Researcher: The target is a CDI immunity protein domain-containing protein from Streptomyces.

Target sequence: MKIADHFQELWSPSLGASRGSVRDSLAGSSYDDEREIVQYLLSGHDLFNIMGSSDDVLGSGRTIMGGDSVYSDGEWVWRGDLCFYVRTYHVTLPPEFLERIRAFDYVMPTEDLPSLMEIARKLRTQL

Starting minibinder: RSRREELEEARRRFEEYLYNVRGIPPEDYRREEIEDEDGDDFFVYTYPNKNGRKYFAIFWPFLR

Modeller: All structures and outcomes here are computed predictions rather than measurements, and real binding may differ.

Researcher: What does F59Y do? F59, in the binder's third strand, rests against the target's I50 and M51.

Modeller: Predicted binding is essentially unchanged, so the starting design remains the current lead. Tyrosine touches the same residues, suggesting that the ring does the work and the hydroxyl adds little.

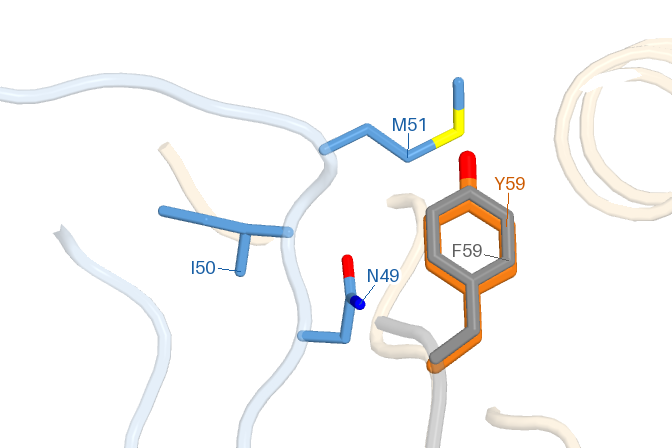
F59Y near target N49, I50 and M51, with the old side chain gray, the new one orange and target residues blue. The close-ups each come from a single predicted structure, whose polar contacts are dashed; the text follows the consensus of the predictions, so the two can differ.

Researcher: And leucine at that position, in D36V/F59L? The binder's loop residue D36 forms a salt bridge with target R124.

Modeller: This is predicted to diminish binding sharply, and no reliable complex emerges. Removing the charge, the aromatic ring or both could be responsible.

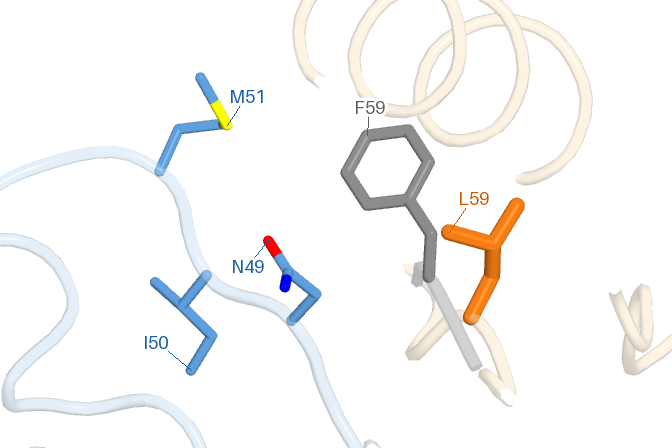
F59L beside target N49, I50 and M51.

Researcher: What about F56Y/L63Y? Binder F56 bonds through its backbone to target H45 and D46 and lies against L113 and L116. L63, in the binder's tail, touches target F48 and R124.

Modeller: The variant outperforms the start in silico and becomes the current lead. Y56 keeps the same contacts, while Y63 also reaches target I50 and L127 and hydrogen-bonds to the L127 backbone. That broader coverage probably explains the gain, though the changes come together.

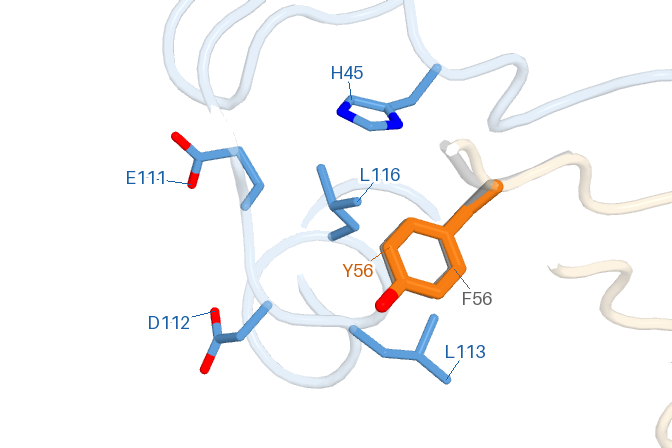
F56Y among target H45, L113 and L116.

Researcher: How does N51Q fare? N51 sits in a binder loop and only grazes target V107.

Modeller: It ranks about level and is not kept. The longer glutamine hydrogen-bonds to the backbone of target Y106 and M108, but exposed bonds may gain little over bonding to water.

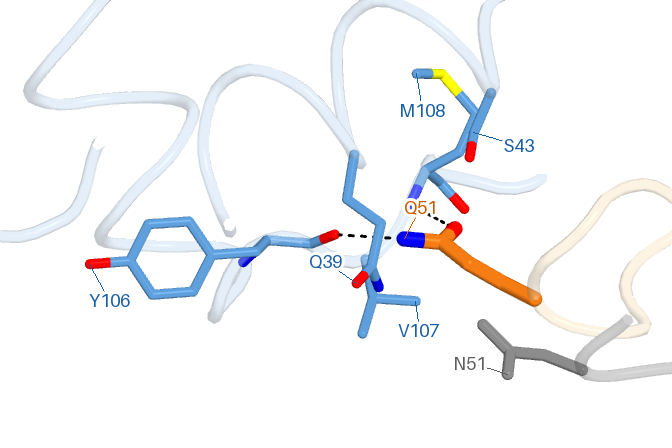
N51Q near target Y106, V107 and M108, with the old binder laid onto the new pose.

Researcher: Take D40E/W60Q. Binder D40 pairs with target R124. W60, just past the third strand, leans on target F48 and R124 and hydrogen-bonds to the backbone of L47 and N49.

Modeller: The predicted effect is strongly negative, leaving the binder's placement uncertain. Glutamate preserves the charge, whereas glutamine gives up a broad aromatic surface, so W60Q is the likelier cause.

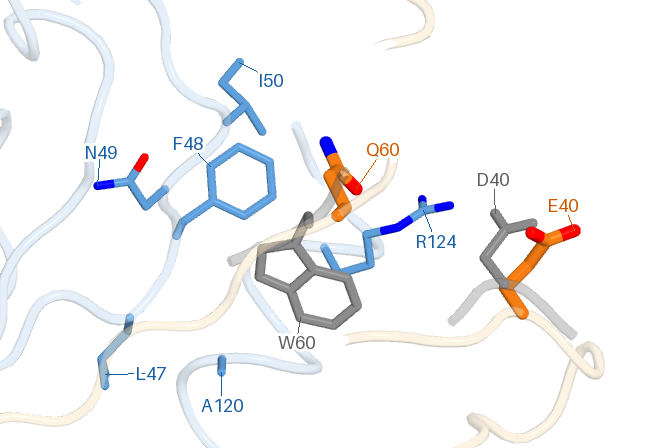
W60Q and D40E near target L47, F48, N49 and R124, with the variant laid onto the earlier design's pose.

Researcher: What happens with I58L/Y63L? Binder I58 touches target L47 and pairs its backbone with D46 and N49. Y63 covers target F48, I50, R124 and L127.

Modeller: It ranks lower. L58 adds target M117 but loses the backbone bond to N49, L63 retains only R124, and binder W60 loses its bond to L47. The strand and tail seem to loosen, and either change could contribute.

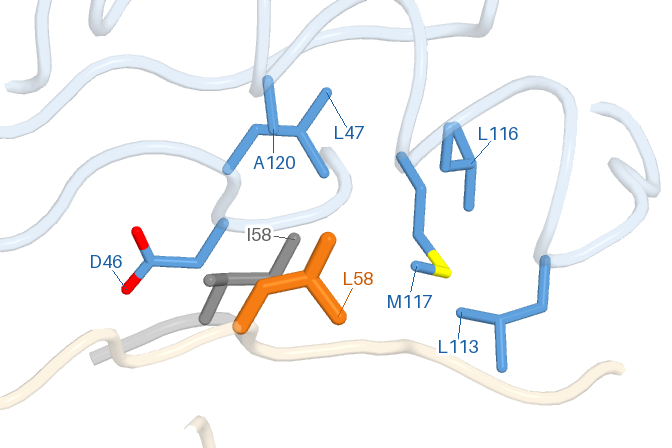
I58L near target D46, L47 and M117.

Researcher: And replacing that isoleucine alone, with I58M?

Modeller: This is expected to hurt, even though methionine keeps the backbone pairing and L47 contact and adds target L116 and M117. The contacts don't explain the drop. Perhaps isoleucine, which branches close to the backbone, steadies the strand better than methionine or leucine.

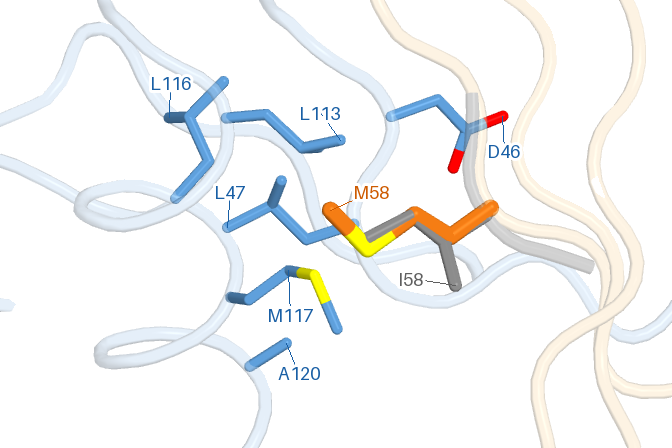
I58M near target L47, L116 and M117.

Researcher: What about I58P, at the same spot in the paired strand?

Modeller: It underperforms badly in silico, with no dependable binding arrangement. Proline lacks a backbone NH and fits poorly within strands, so it likely disrupts the pairing with the target.

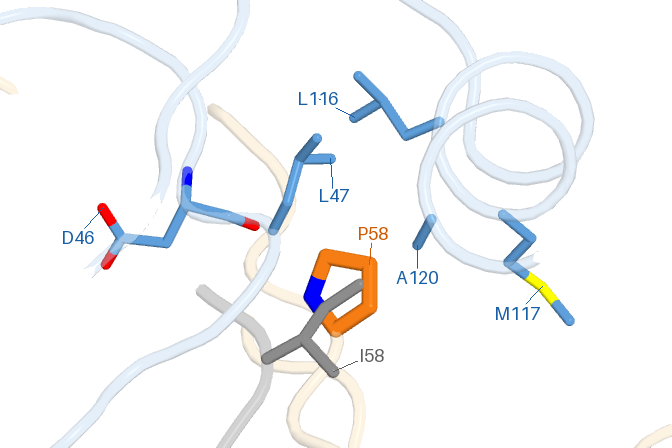
I58P near target D46 and L47.

Researcher: Does D40G matter? That aspartate reaches from a binder loop to target R124.

Modeller: Predicted binding hardly moves, and the current lead stays. Glycine makes no lasting target contact, so the salt bridge looks dispensable. This also strengthens the suspicion that W60Q drove the result for D40E/W60Q.

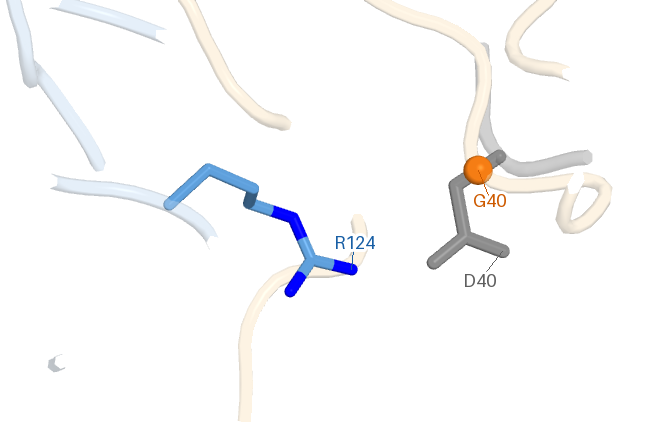
D40G beside target R124.

Researcher: Consider E37D/Y63L. E37, in the same binder loop, forms a salt bridge with target R121, and Y63 spans the patch around target F48.

Modeller: The predicted effect is negative. The shorter aspartate loses the bridge, while L63 holds target F48 and R124 but gives up I50 and L127. Either loss might count.

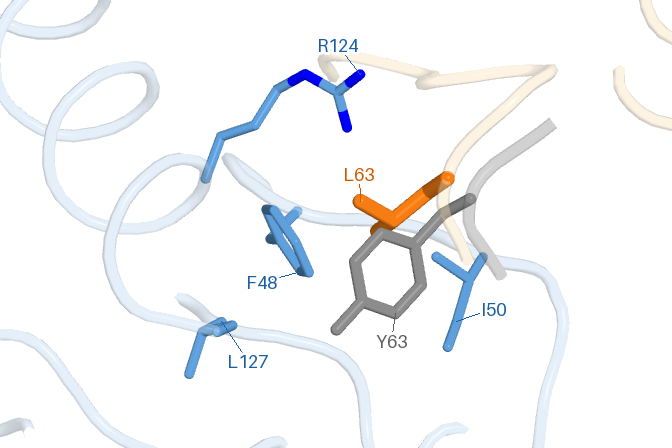
Y63L near target F48, I50, R124 and L127.

Researcher: And the same tail change in R53V/Y63L? R53, early in the binder's third strand, only brushes target V107, M108 and T110.

Modeller: This ranks lower too. Valine remains at the fringe of that target loop, and L63 again misses I50 and L127. The recurring drop with Y63L points to the tyrosine's value, although the change never appears alone.

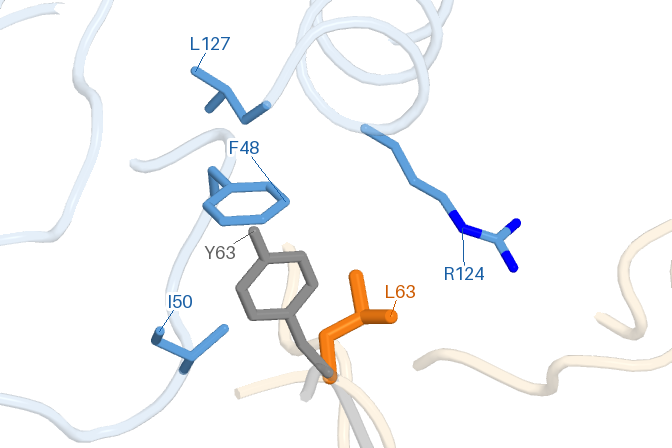
Y63L with target F48, I50, R124 and L127.

Researcher: What does E37A do to a position that pairs with target R121?

Modeller: The predicted effect is neutral, and the change is not carried forward. Alanine has no stable target contact, so this bridge also seems optional. That makes Y63L the more plausible cause in E37D/Y63L.

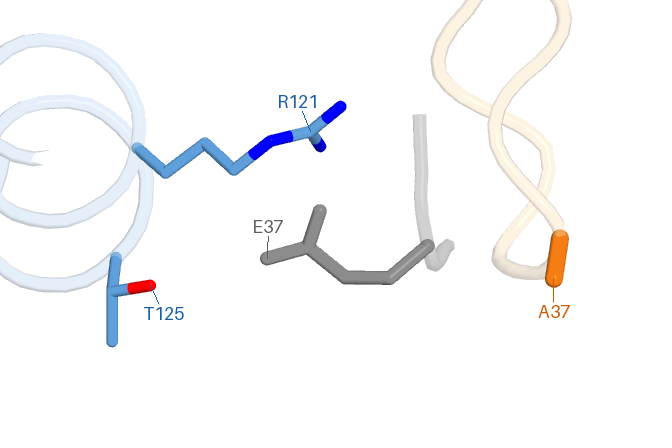
E37A near target R121 and T125.

Researcher: How about F14D/A57K? F14, on the binder's helix, lies against target N49 and M51. A57, in the third strand, just skims target D46.

Modeller: The pair is expected to hurt greatly, and the model finds no convincing complex. Lysine might suit D46 by charge, but it may crowd the space between the binder's helix and sheet, while aspartate brings a charge beside hydrophobic M51. The effects can't be separated.

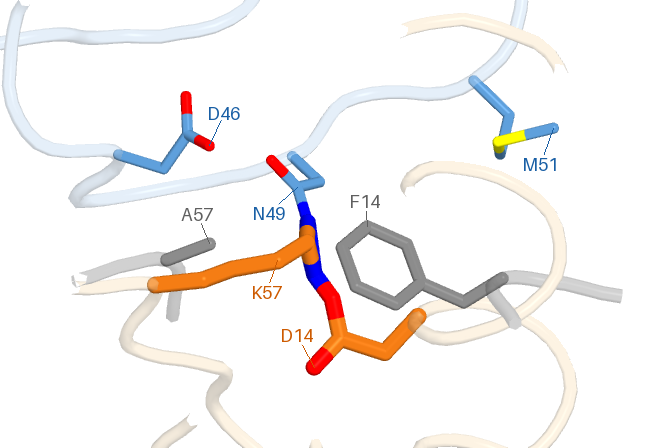
F14D and A57K near target D46, N49 and M51.

Researcher: And R13G/R53P? In the current lead, helix residue R13 only grazes target M51, and R53 is lightly in touch with target V107, M108 and T110.

Modeller: It underperforms in silico. G13 remains marginal and P53 settles against target M108, so the contacts offer little explanation. Glycine in a helix and proline in a strand may both unsettle the binder's fold.

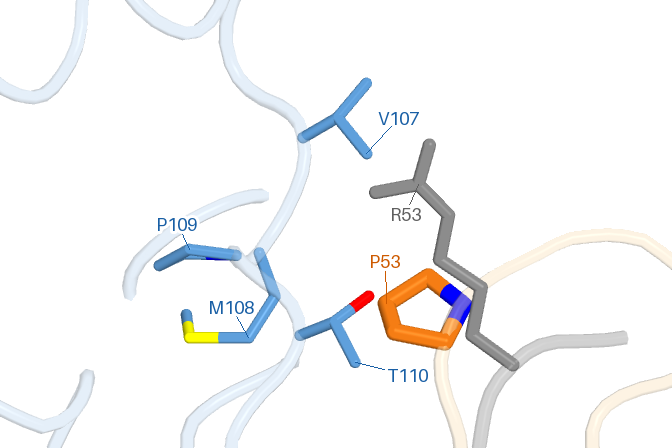
R53P near target V107, M108, P109 and T110.

Researcher: What comes of Y55Q? This tyrosine in the binder's third strand lies along target S43, G44 and H45, hydrogen-bonding to the G44 backbone.

Modeller: It is predicted to boost binding, making this the current lead. Glutamine keeps the G44 bond and adds one to the backbone of target L42, while binder R22 gains a bond to target Y71. An amide with this reach seems to suit the exposed backbone at the end of the target's helix better than a bulky ring.

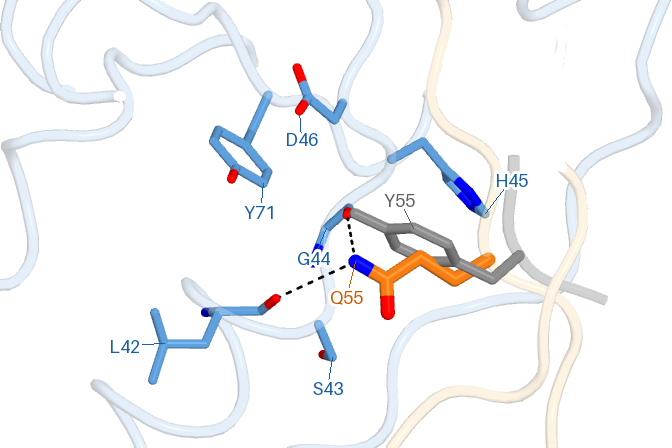
Y55Q near target L42, S43, G44 and H45.

Researcher: What about F14N/R22Y? Both are on the binder's helix, where F14 touches target N49 and M51 and R22 bonds to target Y71.

Modeller: The variant ranks higher and takes over as the current lead. N14 has little target contact, but Y22 rests against target D46 and hydrogen-bonds to both D46 and Y71. Binder Y17 now meets target M51 and bonds to the backbone of G52 and G66. The helix may be seating better, though neither change can take sole credit. The F14 ring appears dispensable here, so the trouble with F14D/A57K more likely involved the added charge or the lysine.

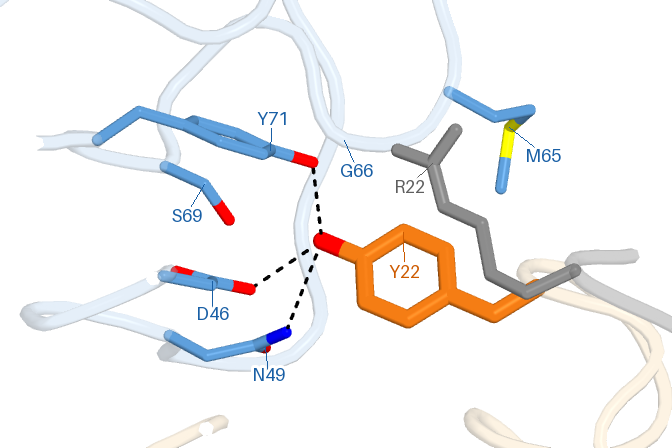
R22Y near target D46, M65, G66 and Y71.

Researcher: And Q55S/F59Q? Binder Q55 now bonds to the backbone of target L42, S43 and G44, and F59 lies against target N49 and M51.

Modeller: The predicted effect is large and negative. S55 only brushes target S43 and H45, and Q59 scarcely reaches N49. Binder Y17 also loses its bonds to G52 and G66, and V21 leaves target M65. Serine is probably too short, and glutamine a poor substitute for the ring, but their shares are unknown.

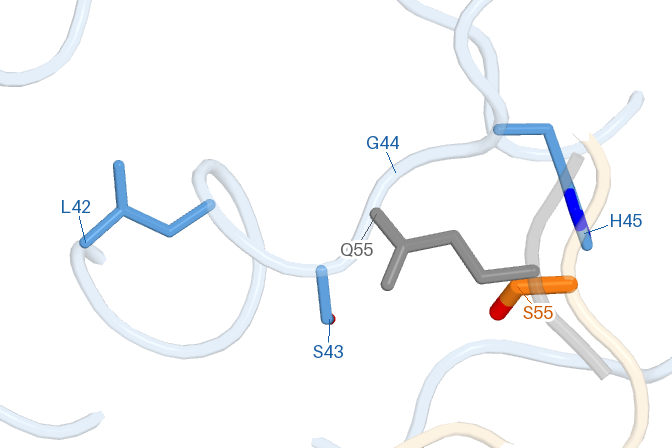
Q55S near target L42, S43, G44 and H45.

Researcher: Which design comes out best overall?

Modeller: The one carrying F14N/R22Y/Y55Q/F56Y/L63Y. It ranks far above the start, with a confidently predicted interface.

Final sequence: RSRREELEEARRRNEEYLYNVYGIPPEDYRREEIEDEDGDDFFVYTYPNKNGRKQYAIFWPFYR

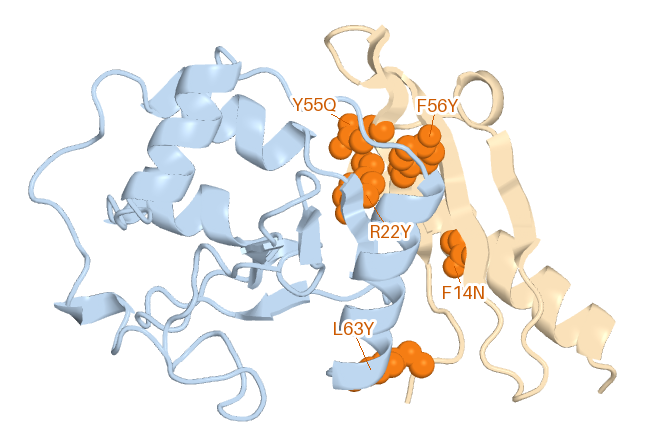
The final complex, with the target pale blue, the binder pale orange and side chains that differ from the start as orange spheres.

Researcher: So what does this target want from a binder?

Modeller: The predictions favor a strand whose backbone pairs with the target from H45 to N49, through binder positions 56, 58 and 60. Isoleucine is preferred at 58, against target L47. Aromatic residues fit around it: position 56 against target L113 and L116, 59 against M51, W60 against F48 and R124, and Y63 reaching I50 and L127. Support for those rings comes mostly from combined changes and modelled contacts.

At the edges, the predictions favor side chains that reach hydrogen-bonding partners: binder Q55 to the target's L42 to G44 backbone, Y22 to D46 and Y71, and Y17 to G52 and G66. The salt bridges from binder E37 and D40 each look optional, and the extra loop bonds from position 51 bring no predicted gain.

Avoid proline in the paired strand, and methionine at 58 despite its added contacts. Be wary of removing the rings at 59, 60 or 63, shortening Q55, or introducing charges at 14 and 57 together.